The target is a putative quinol monooxygenase from Halobacteriales.

Target sequence: MIVVHTSIPIDPECRAEAVEAAEVLAEHSRKEKEMVAYQAMTVVEKPNVIRFFEQYDDVAALEAHVETDYYRAFEDELPDFVDGKIETRRFQADEAETIRFDVDELGIELDAGRTE

Starting minibinder: MSRRARELAEKLLEEYKEFLEENYDAVVLYFYDGEYVVVYFKSDDDDGEIEVTIYYVKSATILFR

In silico complex, binder last:
Amino acid sequence: MIVVHTSIPIDPECRAEAVEAAEVLAEHSRKEKEMVAYQAMTVVEKPNVIRFFEQYDDVAALEAHVETDYYRAFEDELPDFVDGKIETRRFQADEAETIRFDVDELGIELDAGRTE
Amino acid sequence: MSRRARELAEKLLEEYKEFLEENYDAVVLYFYDGEYVVVYFKSDDDDGEIEVTIYYVKSATILFR
């Protein structure tokens, strides 16, 4: 499997447009049958950085994603809001384990306002 | 699910508890016992759960553009 973690520094004056573009890309990407995980995020301590977390089954799935019209559209928009070097970290992983925890068992209280 | 993975997840959840309560999702990169692991924390507000996925990394590439 391939895990991708990308950080995109954005122009503060274009933040709203950049976040909207990232949300559209993530929404379309999550509908791909071969996409295991796709999240667009902002960084609390770096509010002008957008991050993507992505999981693919293999290289073929990654290559299929980058050939999509909505990926290419996002790539065409990048020069409009990028403000620095884009960092991409790619991890080759043979195995993953998923564990679910009940927040009550952990004594962790999630903010109910997170539901919006 | 291995006991080792559950123990690591419990340790990281306790270590990052306050951060996780303020953020729905988080990604942590660890170098542990000669191996890279990527840990993804996902909050499921509807179910009151935190989902922890541990990826056992064999290699990593960093690219700048």

All structures and binding effects here are computed with a model, and none is measured.

## Variant 1

Q: How does the starting binder respond to L29E/I54V/K58S/I62V?

A: It is predicted to bind more tightly, and this variant becomes the baseline. The binder's Glu29 keeps leucine's contact with target Phe91 and adds a salt bridge to target Arg89. Where lysine only lay against target Asp94, Ser58 hydrogen-bonds to it and gains a bond to the Gln92 backbone. Both valines preserve the earlier contacts. The new polar interactions plausibly help, though no mutation can be credited alone.

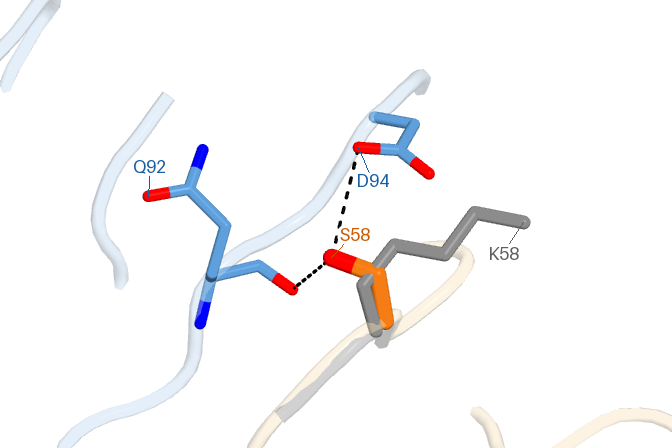
K58S beside target Gln92 and Asp94, with the old side chain gray, the new one orange and target residues blue. Here and below, any dashes link polar atoms that lie close in one sampled model; only those that persist from model to model count as bonds in the text.

## Variant 2

Q: What follows from D25L/E29F/Y55I/Y56T?

A: The calculation strongly disfavors it. On the binder's third strand, Ile55 loses tyrosine's contact with target Met1 and its hydrogen bond to Gln55, while Thr56 gives up side-chain contacts with target Glu95 and Glu97. Phe29 cannot form the salt bridge. These losses probably outweigh Leu25's added contact with target Gln39.

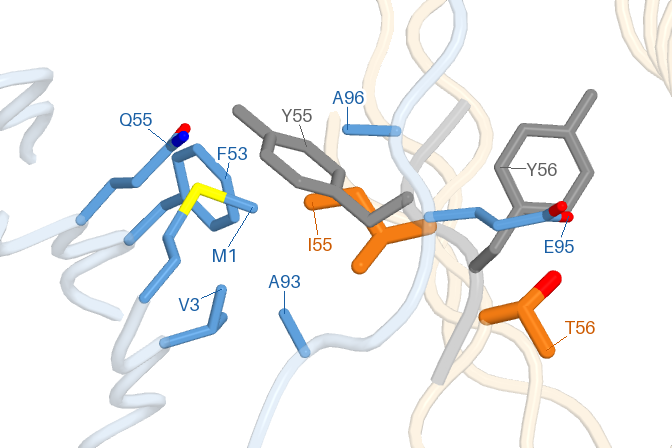
Y55I/Y56T with target Met1, Val3, Phe53, Gln55 and Glu95.

## Variant 3

Q: How do the conservative mutations I50L/Y56F/S59T/V62L fare?

A: Together they give a poorer predicted binder. The third strand's backbone hydrogen bonds survive, but Leu50 loses target Val103, Phe56 loses target Glu97, and Leu62 loses target Glu87. Similar side chains seem to fit differently along this strand.

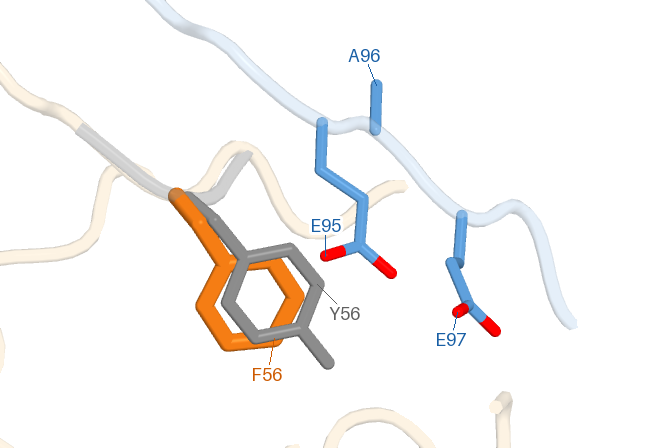
Y56F near target Glu95, Ala96 and Glu97.

## Variant 4

Q: What is the effect of M1L/E22M/N23F/Y40R?

A: Affinity is expected to fall. In the loop after the binder's helix, Phe23 still touches target Val44 but cannot hydrogen-bond to its backbone as asparagine does, a possible cause. Met22 also loses glutamate's contact with that valine. Arg40 stays against target Phe53, and Leu1 remains peripheral.

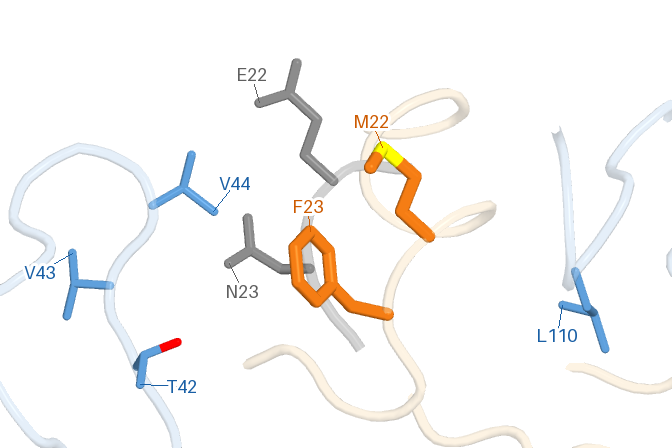
N23F/E22M near target Thr42, Val43, Val44 and Leu110.

## Variant 5

Q: What does the model make of E29M/I50L/A60L/R65Y?

A: It predicts much weaker binding. Salt bridges disappear from binder position 29 to target Arg89, and from the terminal position 65 to target Glu75. Leu50 again loses target Val103. Leu60 newly reaches target Arg89, but apparently cannot compensate.

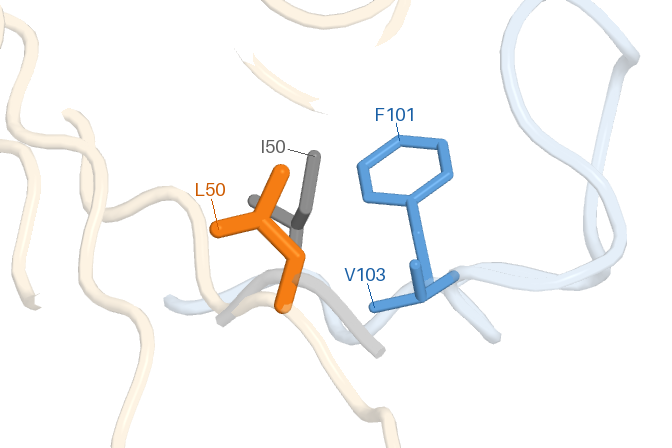
I50L beside target Phe101 and Val103.

## Variant 6

Q: Does M1F alone make a difference?

A: The mutation is predicted to be deleterious. Either residue at the binder's N-terminus only grazes target Glu97. Elsewhere, binder Tyr56 loses contact with Glu97, while binder Glu29 gains a hydrogen bond to target His5. The contacts offer no clear explanation.

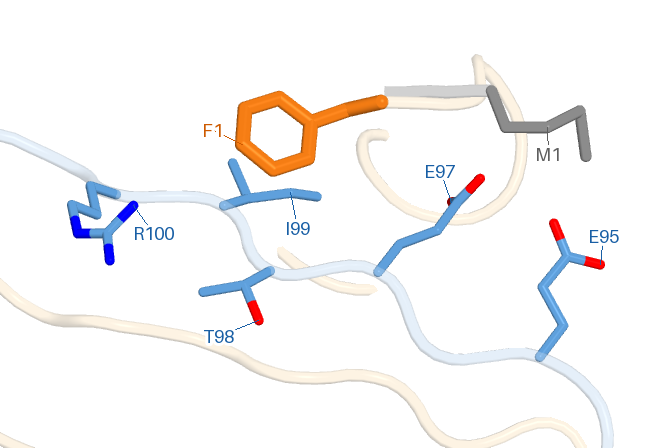
M1F near target Glu97, Thr98 and Ile99.

## Variant 7

Q: How does R6A/K17E/Y36L/T61I compare with the baseline?

A: It is predicted to bind more weakly. On the binder's helix, Arg6 rests against target Phe101 and Lys17 against target Ile108, and their replacements lose those contacts. Glu17 also brings negative charge toward an acidic stretch of the target. Leu36 and Ile61 keep the old interactions, so the helix is the likelier source of the decline.

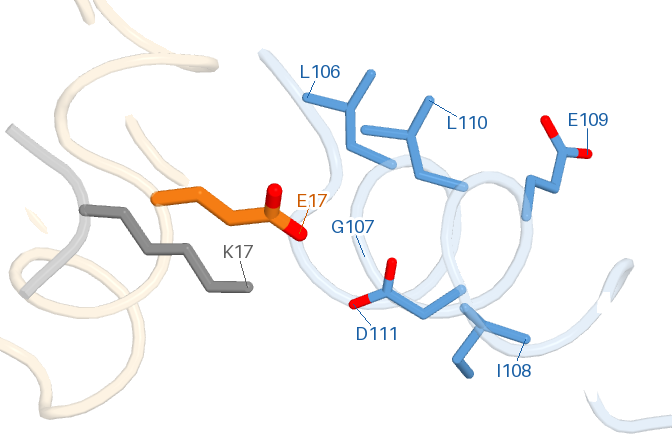
K17E beside the target loop from Gly107 to Asp111.

## Variant 8

Q: What happens with V52N?

A: It is a far poorer predicted binder, and the model cannot place it reliably. The binder's Val52 pairs its backbone with target Ile99 and sets its side chain against target Phe101. Asparagine is polar and less suited to strands, so it may upset both interactions.

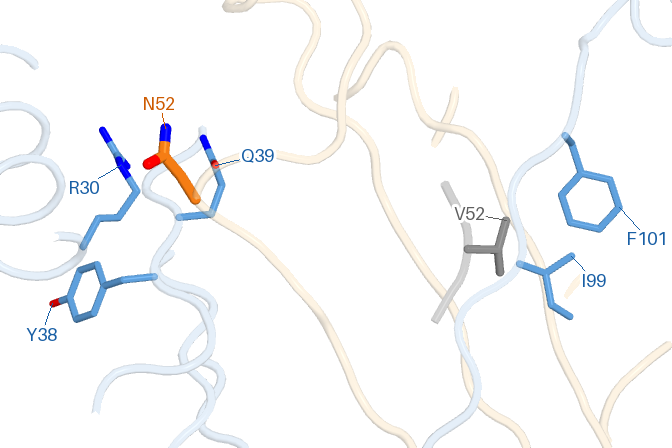
V52N laid onto the baseline pose, with target residues including Ile99 and Phe101.

## Variant 9

Q: What about A9F/E51D/Y56K/S59N?

A: This set is predicted to be highly deleterious, and its binding arrangement is uncertain. In the baseline, the binder's small Ala9 lies against target Phe101, Glu51 forms a salt bridge with target Arg100, and Tyr56 covers target Glu95 and Glu97. Crowding at position 9 or shorter reach at 51 could be responsible, but both are conjecture.

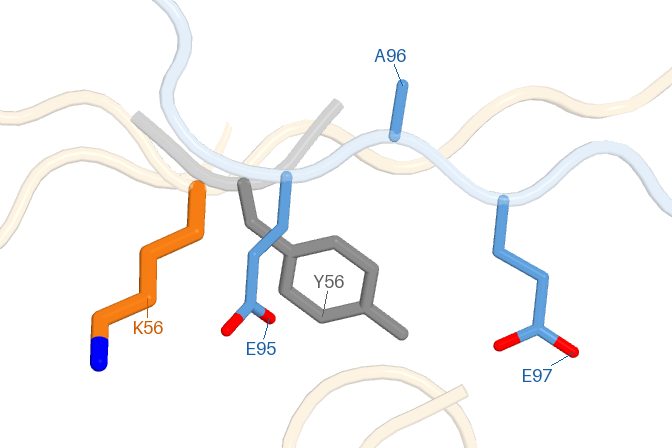
Y56K near target Glu95, Ala96 and Glu97.

## Variant 10

Q: How does the binder take L63Y?

A: The change is predicted to be neutral, so the baseline stays. Binder Tyr63 retains the backbone pairing with target Thr88 and adds side-chain contacts with Thr88 and Arg90. This position may contribute mainly through its backbone.

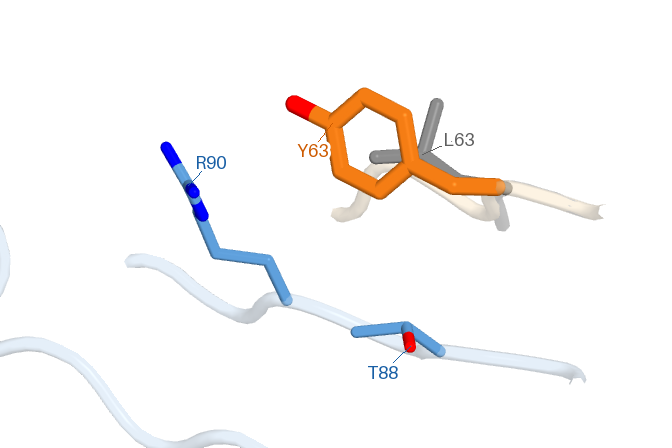
L63Y beside target Thr88 and Arg90.

## Variant 11

Q: What does E29F/V38S/G48L/R65L do?

A: It is expected to reduce affinity sharply. As in variant 5, the salt bridges to target Arg89 and Glu75 are lost. Binder Phe29 and Ser38 no longer touch target Phe91, and the binder's helix loses part of its contact with target Phe101. Leu48's new contact with target Val103 seems small by comparison.

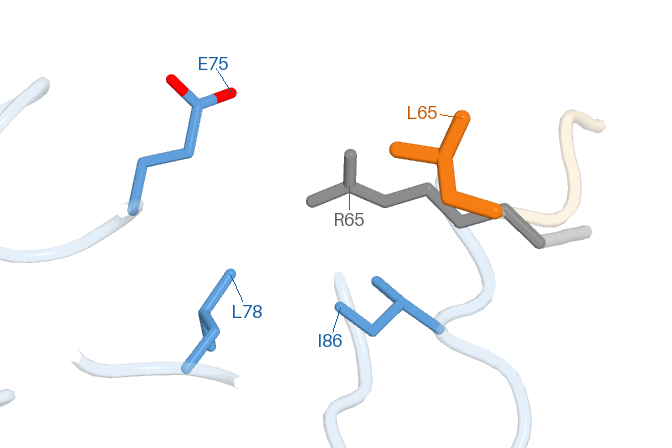
R65L with target Glu75, Leu78 and Ile86.

## Variant 12

Q: Where does L13I/L63I/F64W/R65E stand?

A: It is disfavored by the calculation. Binder Ile13, Ile63 and Trp64 keep their predecessors' contacts, which points toward the charge reversal. Glu65 loses the salt bridge and side-chain contact with target Ile86, and may be repelled by target Glu75.

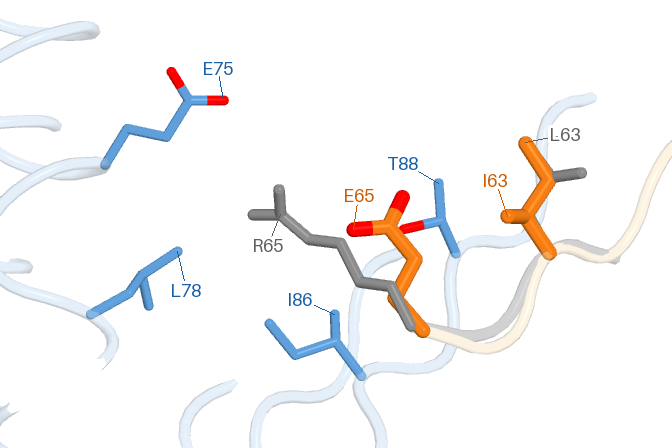
R65E/L63I with target Glu75, Leu78, Ile86 and Thr88.

## Variant 13

Q: What is the outcome of F19N/V38I/Y56R/R65W?

A: Weaker binding is predicted. Binder Arg56 gains a salt bridge to target Glu95 but loses tyrosine's contact with Glu97. Trp65 trades its salt bridge for a hydrogen bond to target Thr88. Ile38 still touches target Phe91, though binder Glu29 no longer does, and Asn19 loses a marginal contact. The new polar interactions apparently do not repay the losses.

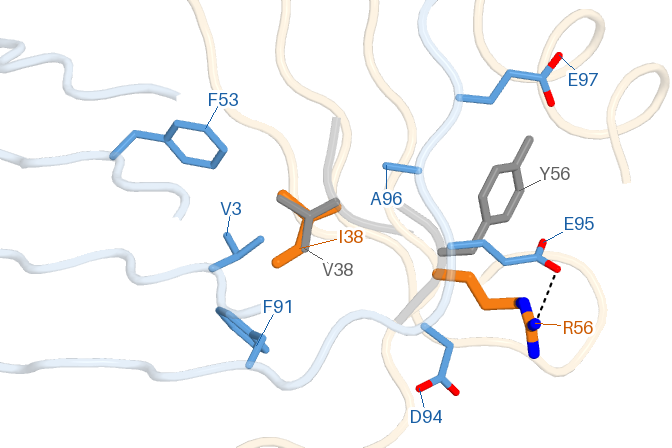
Y56R/V38I with target residues including Phe91, Glu95 and Glu97.

## Variant 14

Q: What comes of D25F alone?

A: It is predicted to bind far more tightly and becomes the new baseline. At the start of the binder's first strand, aspartate touches only target Met41, whereas phenylalanine also reaches Gln39 and Glu116. Nearby, binder Glu22 and Tyr24 gain backbone hydrogen bonds with target Thr115. The ring probably suits the nonpolar methionine better than a charge does, and may help secure the target's tail. Leu25 also reaches Gln39 in variant 2, but the accompanying mutations obscure its worth.

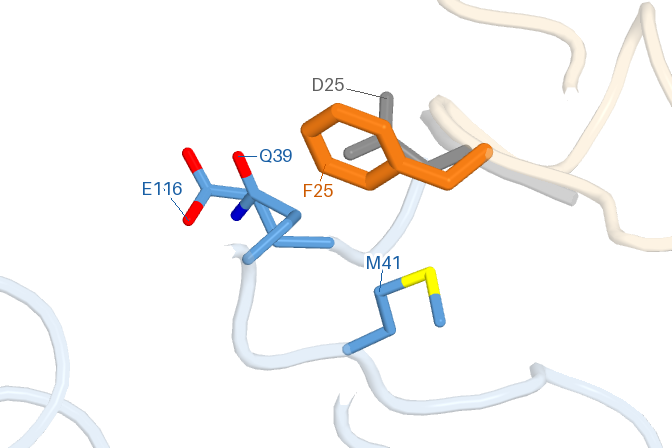
D25F with target Gln39, Met41 and Glu116.

## Variant 15

Q: How does Y55R affect the baseline?

A: The calculation disfavors it heavily and yields no trustworthy complex. The binder's Tyr55 sits among target Met1, Val3, Phe53, Ala93 and Ala96, and hydrogen-bonds to target Gln55. Burying a charge in this largely nonpolar pocket is probably costly.

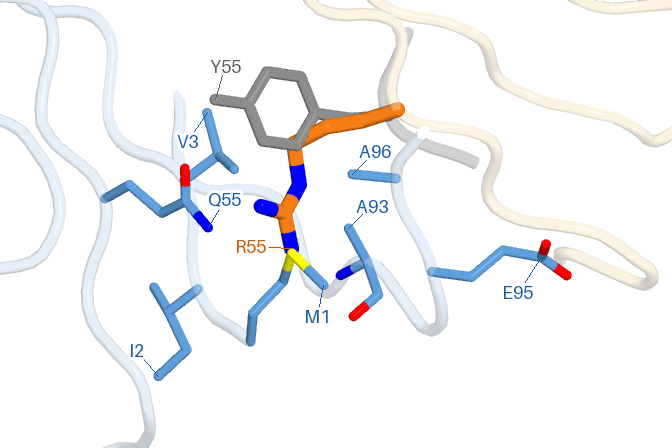
Y55R laid onto the baseline pose, with target residues including Met1, Val3 and Gln55.

## Variant 16

Q: And Y55W?

A: This mutation is expected to reduce affinity greatly. The binder's tryptophan touches the same pocket residues as tyrosine but lacks the hydrogen bond to target Gln55, as does isoleucine in variant 2. The pocket appears to need tyrosine's size and hydroxyl, beyond mere hydrophobicity.

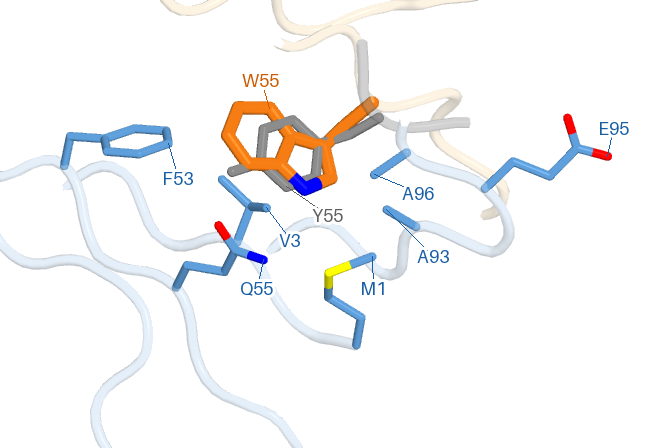
Y55W with target Met1, Val3, Phe53, Gln55, Ala93 and Ala96.

## What the predictions favor

The best design is variant 14, carrying D25F/L29E/I54V/K58S/I62V, a far better predicted binder than the start.

Final sequence: MSRRARELAEKLLEEYKEFLEENYFAVVEYFYDGEYVVVYFKSDDDDGEIEVTVYYVSSATVLFR

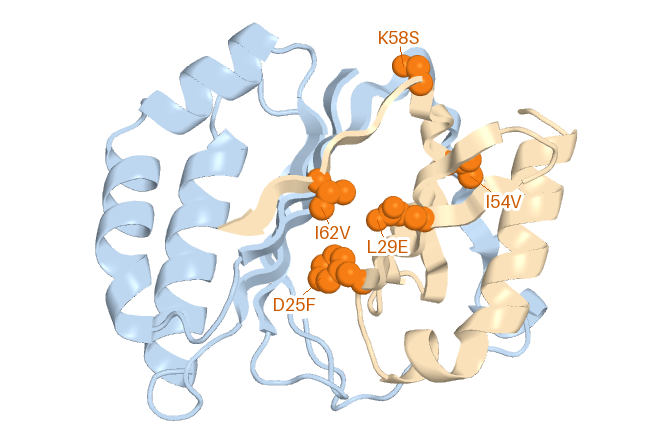
The final complex, with the target pale blue, the binder pale orange and mutated side chains as orange spheres.

The modelled interface rests on binder residues 48–65, which pair backbones with the target from Ile86 to Val103. Single mutations give the clearest preferences: the binder's Tyr55 in the pocket beside target Gln55, nonpolar Val52 against target Phe101, and aromatic Phe25 over target Met41.

Combined mutations suggest, less firmly, an acid at binder position 29 for target Arg89, arginine at 65 for target Glu75, and serine at 58 for target Asp94. They also support keeping the binder's Asn23, Ile50 and Tyr56, along with its helix contacts to target Phe101 and Ile108. Binder position 63 tolerates leucine or tyrosine.

The predictions argue against charge or extra bulk at binder position 55, a polar residue at 52, phenylalanine at 1, and trading the salt bridges for hydrophobic side chains.